The starting design is a 65-residue, four-helix minibinder modelled against a DUF3145 domain-containing protein.

Target sequence: MSVPSRNERKGREAAGEGEPRPTLEVPVTTRGVLYVHSAPRALCPHVEWAVAGVLGVRVSLDWIRQPAAPGTWRAEFSWHGDPGTASRLASALRGWHLLRFEVTAEPCATAEGERYSSTPELGIFHAVTGIHGDILIPEDRLRAALARAAAGEADLAEEVAKLLGKPWDDELEPFRYAGEGAPVRWLHQVV

Starting design: DEREEFIEFLLKLADEEAFEAYEELMDKIREEAIRNGNFEEAQEKFRKAFNKMVESDEEVKEALQ

Structure prediction before any mutation:
């Protein structure tokens, strides 16, 4: 069960005298952002360790207080990694109760963009995103929502709102804009 | 009781000196667990204990907002 790869474990080289040395290919990478919207302070080191474990490098996040939930802290961290990185970040963090976080990944040559949003009350939301950040809804999920509504098991408008991430957006909105050091009070003063 | 001690622990970390001591303690624990080859197990034990205290107590939830 061995598969040759660019990261070969001292694998065999093909014999090939007279050919130019192959150029190292850059692995396909994507980039994205981790937003920790609120974390109890006791968890800040554990979030850093979880992120470091996913990225394979030591990580220190710039924690600041979260005004929307006093006693909690927030951080924003831009990352680079392979296309599965956002999923692994979300998986590593979802096991901690009381975290509010989001992970976004940009599209790349081999993968679509993604968004993960997680809150204690709602759990995790995941969607594939288009090149402009729009949420893309797979048709099978839409068909399932229609079937539940037709069966009287759910309200269709609510099902569609969930597929679009609206309940998560509503809960996360105060956290997204508070505590950035941005002049939120300045904006209220000028409006 | 165990609940009061947990809440006091959480509130104490708002103090910068206490938090720095906590960070140093966590770093030492992490380094020892890595040397012993049980880092993931040690972190999982802390995660489960933390989640259990939070899930089972509304007062703890309120203290954390």
């Amino acid at each position: 069960m061995s598969v040759p790869s660019r990261n070969e474990r001292k694998g065999r080289e093909a014999a090939g005298e007279g050919e130019p040395r192959p150029t190292l290919e850059v692995p396909v990478t994507t980039r994205g952002v981790l937003y920790v919207h609120s974390a109890p302070r006791a968890l800040c080191p554990h979030v850093e360790w979880a992120v470091a474990g996913v990225l394979g490098v030591r990580v220190s996040l710039d924690w600041i207080r979260q005004p929307a939930a006093p006693g909690t802290w927030r951080a924003e961290f831009s990352w680079h990694g392979d296309p599965g990185t956002a999923s692994r970040l979300a998986s590593a963090l979802r096991g901690w109760h009381l975290l509010r976080f989001e992970v976004t990944a940009e599209p790349c040559a081999t993968a679509e963009g993604e968004r993960y949003s997680s809150t204690p009350e709602l759990g995790i939301f995941h969607a594939v995103t288009g090149i402009h950040g729009d949420i893309l809804i797979p048709e099978d999920r839409l068909r399932a929502a229609l079937a539940r509504a037709a069966a009287g098991e759910a309200d269709l408008a609510e099902e569609v709102a969930k597929l679009l991430g609206k309940p998560w957006d509503d809960e996360l909105e105060p956290f997204r804009y508070a505590g950035e050091g941005a002049p939120v009070r300045w904006l209220h003063q000028v409006v | 009781d165990e609940r009061e001690e947990f809440i006091e622990f959480l509130l104490k970390l708002a103090d910068e000196e206490a938090f720095e001591a906590y960070e140093e303690l966590m770093d030492k624990i992490r380094e020892e667990a890595i040397r012993n080859g049980n880092f993931e197990e040690a972190q999982e034990k802390f995660r489960k204990a933390f989640n259990k205290m939070v899930e089972s107590d509304e007062e703890v939830k309120e203290a954390l907002q």

The binder sits across three neighboring patches. Its Leu13, Glu16, Phe19 and Tyr22 gather around target Arg41 and Ala42. Its Met26, Arg30 and Phe39 meet target Trp49, and the later turns of helix 3 follow the target loop from Gly95 to Leu98.

All structures and outcomes here are computed predictions, not laboratory measurements. Each candidate is compared with the parent sequence, the best design up to that point.

## Candidate 1: F46M

The predicted effect of F46M on binding is favorable. In helix 3, binder Phe46 touches target His46 and Trp96; methionine keeps His46 and trades Trp96 for Trp49. A flexible nonpolar chain may fit among these rings better than a rigid ring does. The substitution is carried forward.

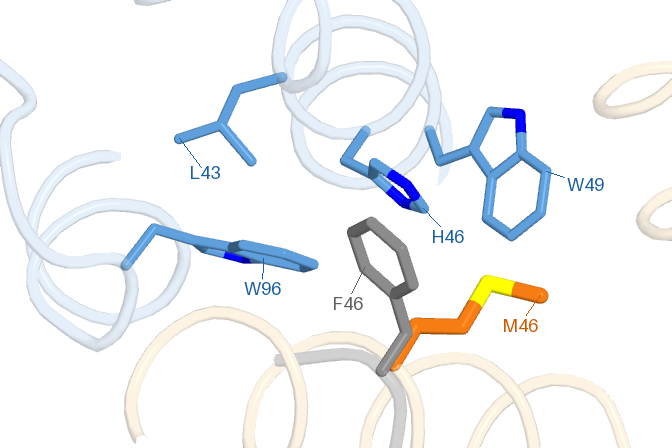
F46M with target Leu43, His46, Trp49 and Trp96, showing the old side chain in gray, the new in orange and the target in blue. Here and below, any dashes link polar atoms that lie close in one sampled model; the text goes by what most predictions agree on, which may be fewer bonds.

## Candidate 2: Q43R

Q43R seems to hurt predicted binding badly. Binder Gln43 rests against target Trp49, but with arginine the binder cannot be placed reliably, leaving no new contacts to explain the loss. The parent sequence stands.

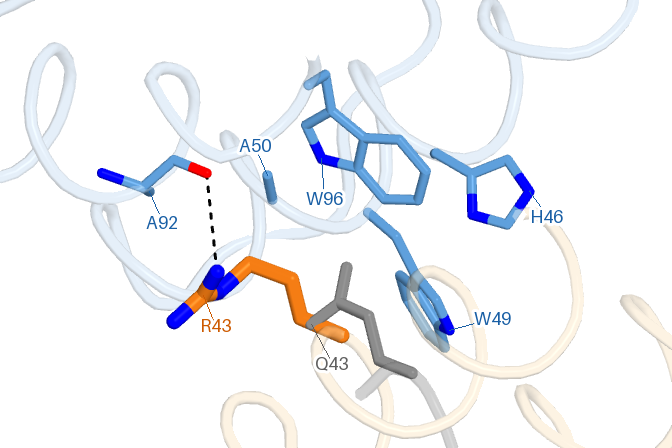
Q43R with target His46, Trp49, Ala50, Ala92 and Trp96.

## Candidate 3: E16M

Where E16M is made, predicted affinity falls sharply. Binder Glu16, in helix 2, forms a salt bridge with target Arg41, and the variant has no dependable bound structure. Uncharged methionine cannot replace that pairing, which probably helps anchor this end of the binder.

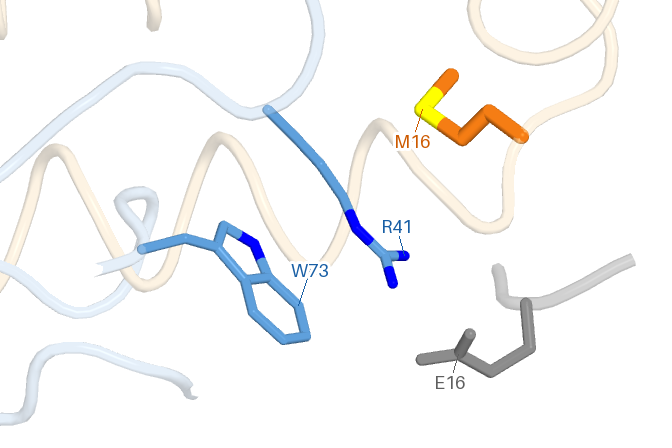
E16M laid onto the earlier design's pose, with target Arg41 and Trp73.

## Candidate 4: Y22I

The computed effect of Y22I is detrimental. Binder Tyr22, in helix 2, lies against target Ala42 and Pro45 and hydrogen-bonds to the Ala42 backbone. Isoleucine only grazes Ala42, and the binder shifts. Its Phe19 and Glu23 find new contacts, but Leu13 and Glu16 lose their bonds to target Arg41. The tyrosine thus appears to hold its neighbors in register.

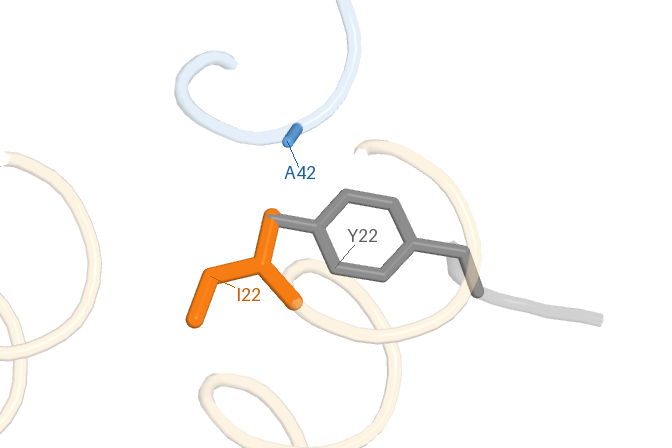
Y22I with target Ala42, the old binder laid onto the new pose.

## Candidate 5: A42V

A42V seems to help modelled binding. Neither alanine nor valine at binder position 42 touches the target steadily, so the contacts do not explain the gain. The larger side chain may improve packing around helix 3. The parent sequence becomes F46M + A42V.

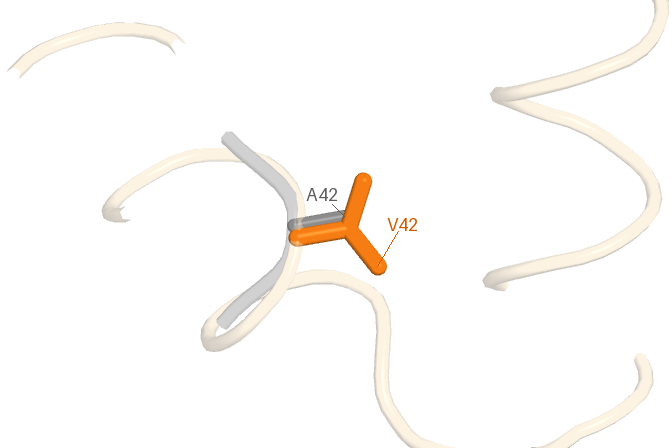
A42V in the binder, with no target residue near enough to draw.

## Candidate 6: Q43R

Where Q43R is made in the new parent sequence, predicted affinity is about preserved. Arginine leans on target Trp49 as glutamine does. Only binder Val42 separates this candidate from candidate 2, suggesting that a substitution's cost can depend on its neighbors. With nothing gained, Gln43 stays.

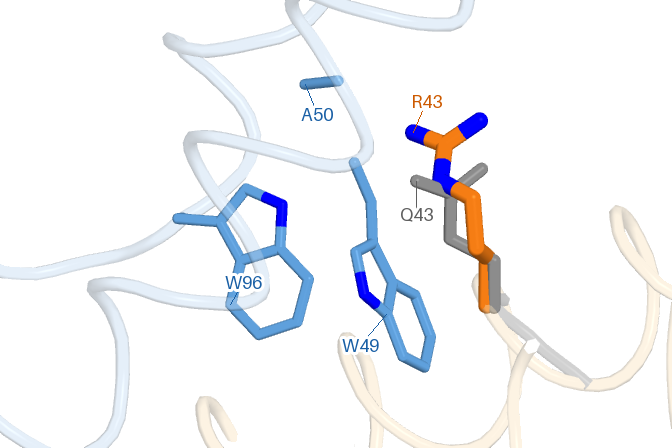
Q43R with target Trp49, Ala50 and Trp96.

## Candidate 7: F39A

The predicted effect of F39A is roughly neutral. Binder Phe39, in helix 3, presses against target Trp49, which alanine hardly reaches. Binder Met26 also loses contact with that ring, but Ile29, Ala33 and Val42 gain it and plausibly compensate. The substitution is not kept.

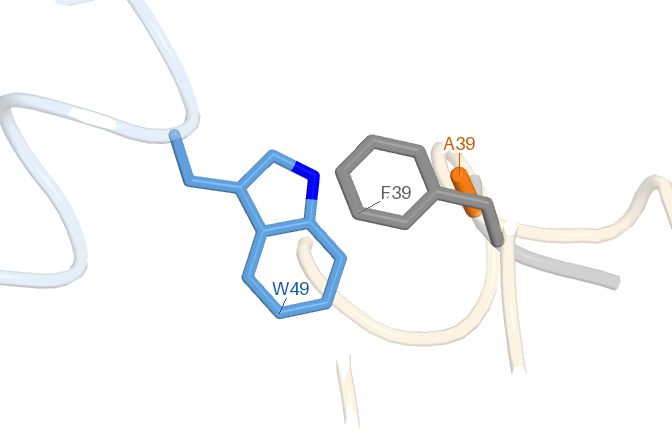
F39A with target Trp49.

## Candidate 8: R47T

R47T appears to weaken computed binding greatly. Binder Arg47 lies along target Gly95 and Trp96 and hydrogen-bonds to the Gly95 backbone. Threonine touches both residues without that bond, while binder Tyr22 gains one to target His46. These changes alone hardly explain so large a loss. Threonine is short, polar and branched at its beta carbon, and may suit this turn of helix 3 poorly.

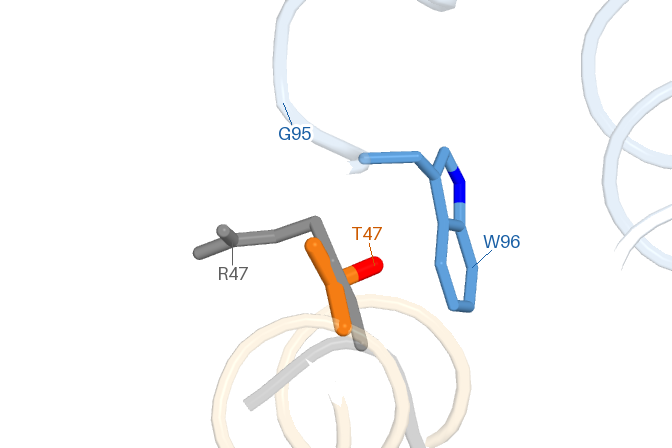
R47T with target Gly95 and Trp96.

## Candidate 9: M26F

With M26F, expected affinity slips. Binder Met26, in helix 2, touches target Pro45 and Trp49, and phenylalanine adds His46. Other contacts form too, but binder Leu13 loses its hydrogen bond to target Arg41, Tyr22 leaves target Pro45, and Asp27 loses its salt bridge to target Arg58. The bulkier ring seems to fit at its neighbors' expense.

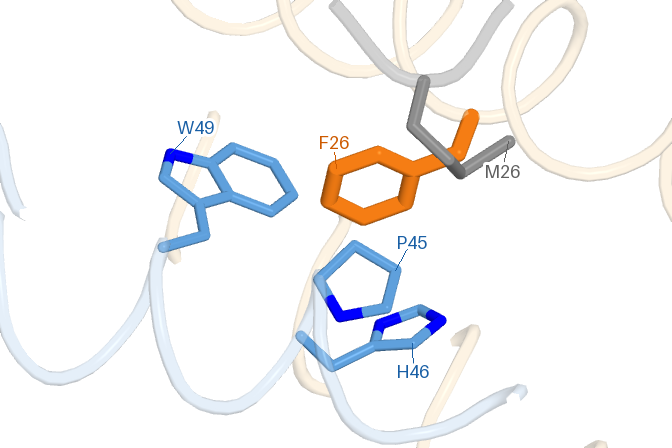
M26F with target Pro45, His46 and Trp49.

## Candidate 10: E31P

The modelled effect of E31P is strongly detrimental. Binder Glu31 only brushes target Arg58, and proline makes no lasting contact. Proline lacks the amide hydrogen needed for helical bonding and probably distorts helix 2. Consistent with this, contacts along that helix rearrange: Tyr22 trades target Ala42 for His46, and Glu23 approaches the like-charged target Glu48.

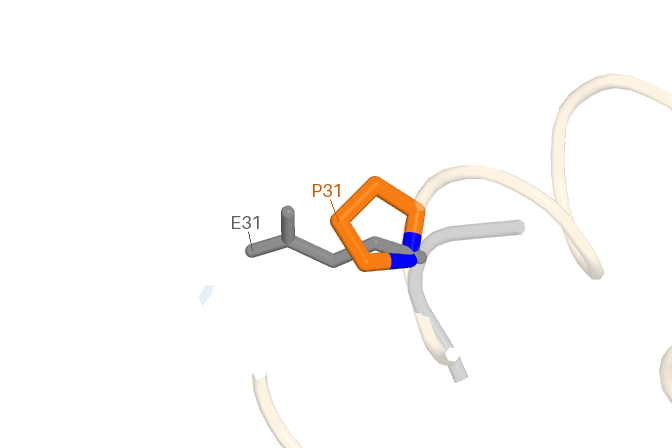
E31P, the old binder laid onto the new pose, with no target residue near enough to draw.

## Candidate 11: F50E

F50E seems to harm predicted binding severely. Binder Phe50, in helix 3, nestles against target Leu43 and Trp96; with glutamate, no trustworthy complex emerges. The likely cost is both losing the ring and bringing a charge onto a hydrophobic surface.

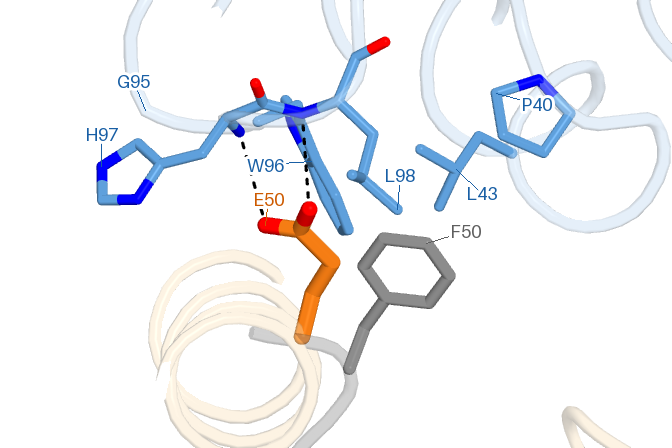
F50E with target Pro40, Leu43 and Gly95 through Leu98.

## Candidate 12: Y22L

Where Y22L is made, computed affinity drops steeply, and the binder's placement becomes uncertain. Leucine has neither a hydroxyl for the backbone of target Ala42 nor a ring to lay against target Pro45. Together with Y22I, this suggests that aliphatic bulk is not enough here.

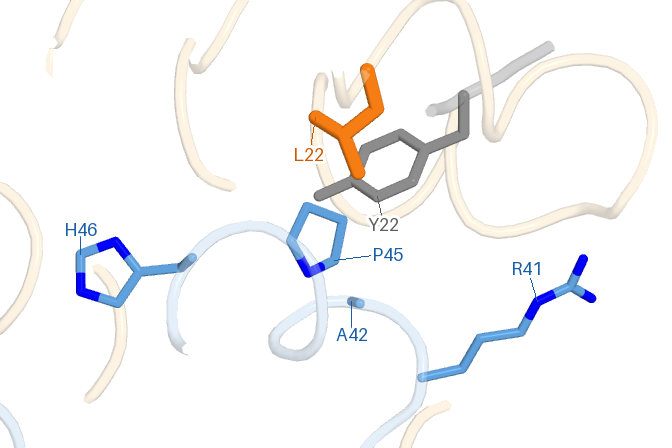
Y22L with target Arg41, Ala42, Pro45 and His46.

## Candidate 13: L13I

The predicted effect of L13I is highly unfavorable. Binder Leu13, in helix 1, contacts target Arg41 and Ala42 and hydrogen-bonds to Arg41 through its own backbone. Isoleucine retains only Ala42, and binder Met26 parts from target Trp49. Moving the branch nearer the main chain may disturb the geometry that the hydrogen bond requires.

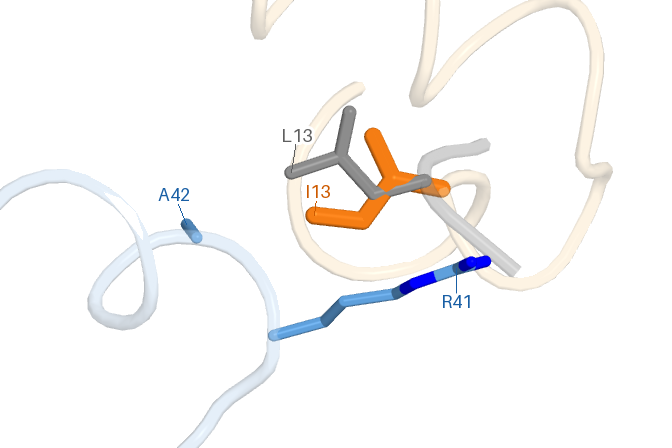
L13I with target Arg41 and Ala42.

## Candidate 14: R47L

R47L seems neutral for modelled binding. Like threonine, leucine keeps contact with target Gly95 and Trp96 and gives up the hydrogen bond. That bond therefore appears dispensable, and leucine's longer, helix-favoring side chain may account for the difference from threonine. The parent sequence retains Arg47.

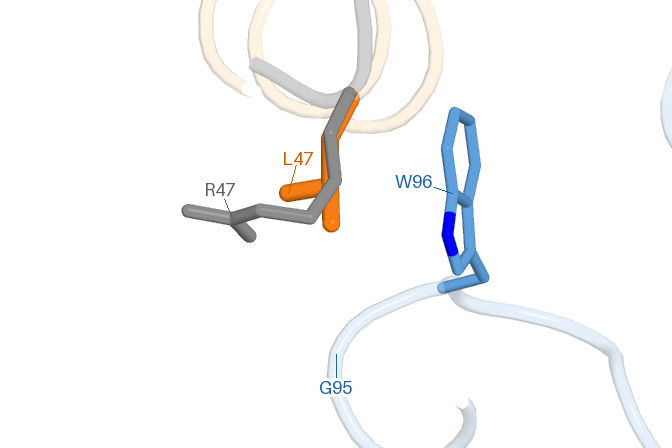
R47L with target Gly95 and Trp96.

## Candidate 15: R30L

With R30L, expected affinity holds about level. Leucine preserves this helix 2 contact with target Trp49 and removes a positive charge near target Arg58. Binder Tyr22 and Asp27 gain hydrogen bonds, but Met26 and Met46 leave target Trp49, and Glu23 nears target Glu48. Gains and losses may cancel, and Arg30 stays.

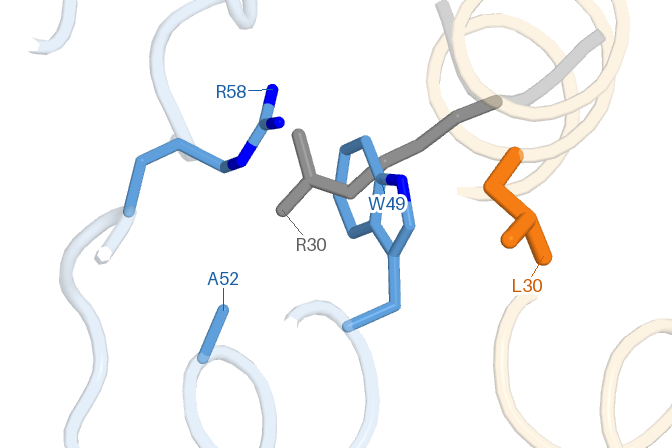
R30L with target Trp49, Ala52 and Arg58.

## Candidate 16: R47M

The computed effect of R47M is essentially neutral. Methionine lies along target Gly95 and Trp96 without arginine's hydrogen bond, supporting the inference that the hydrocarbon stem matters more than the charged tip. The parent sequence is unchanged.

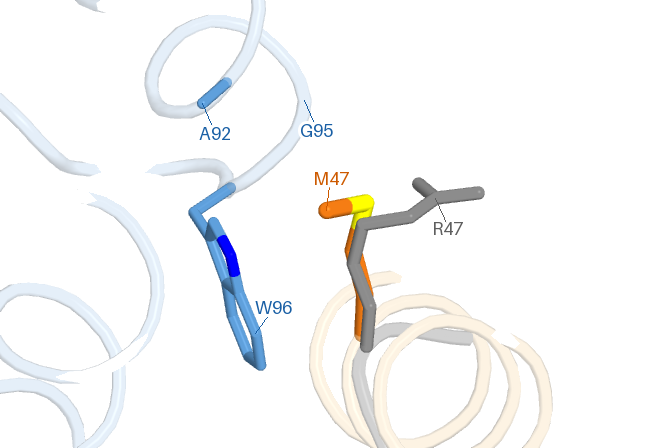
R47M with target Ala92, Gly95 and Trp96.

## Candidate 17: D57G

D57G appears to damage predicted binding heavily. Binder Asp57, in helix 4, touches target Leu98. Glycine makes no stable contact, and binder Leu64 also loses target Pro40. Glycine's flexibility may loosen the whole helix.

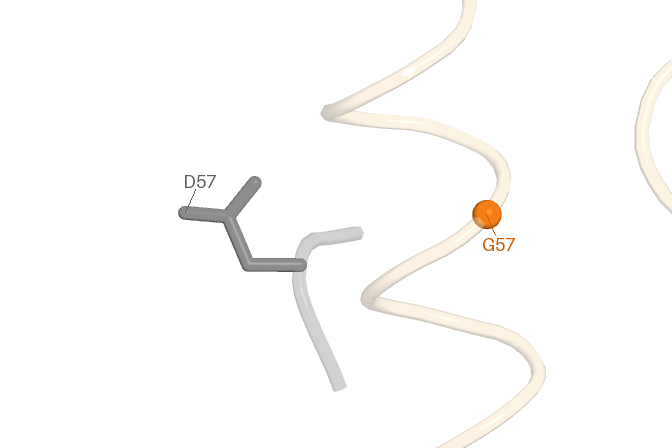
D57G, the old binder laid onto the new pose, with no target residue near enough to draw.

## The resulting design

The best design is candidate 5, F46M + A42V, which has a confidently modelled interface and is predicted to bind far better than the starting design.

Final sequence: DEREEFIEFLLKLADEEAFEAYEELMDKIREEAIRNGNFEEVQEKMRKAFNKMVESDEEVKEALQ

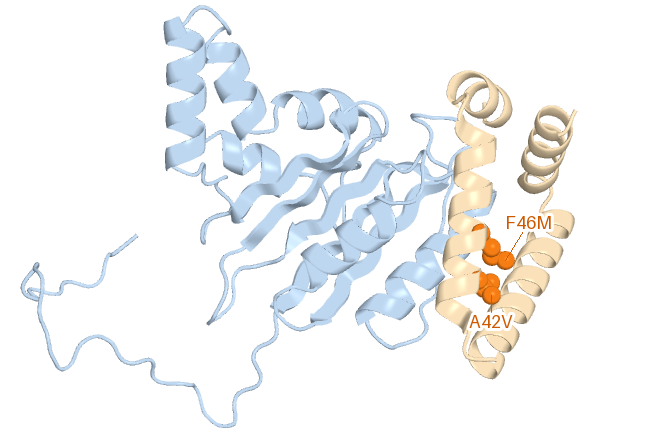
The final complex, with the target in pale blue, the binder in pale orange and the side chains of F46M + A42V as orange spheres.

## What the predictions favor

Around target Arg41, Ala42 and Pro45, the predictions favor a precise set of binder residues: leucine at 13, glutamate at 16 for the salt bridge, and tyrosine at 22 for its ring and hydrogen bond.

Around target Trp49, they prefer flexible methionine to phenylalanine at binder positions 26 and 46. Valine improves on alanine at binder position 42 despite having no steady target contact. Position 30 accepts leucine, position 39 accepts alanine, and position 43 accepts arginine once Val42 is present.

Along the target loop from Gly95 to Leu98, they favor a hydrophobic ring at binder position 50 and a helix-friendly chain with some nonpolar length at 47, whether arginine, leucine or methionine. Binder Asn51 hydrogen-bonds to this loop's backbone, although no candidate tests it.

The predictions argue against glutamate at binder position 50, aliphatic replacements at 22 and loss of the charge at 16. They also disfavor several substitutions likely to disturb the binder's helices: isoleucine at 13, threonine at 47, proline at 31 and glycine at 57.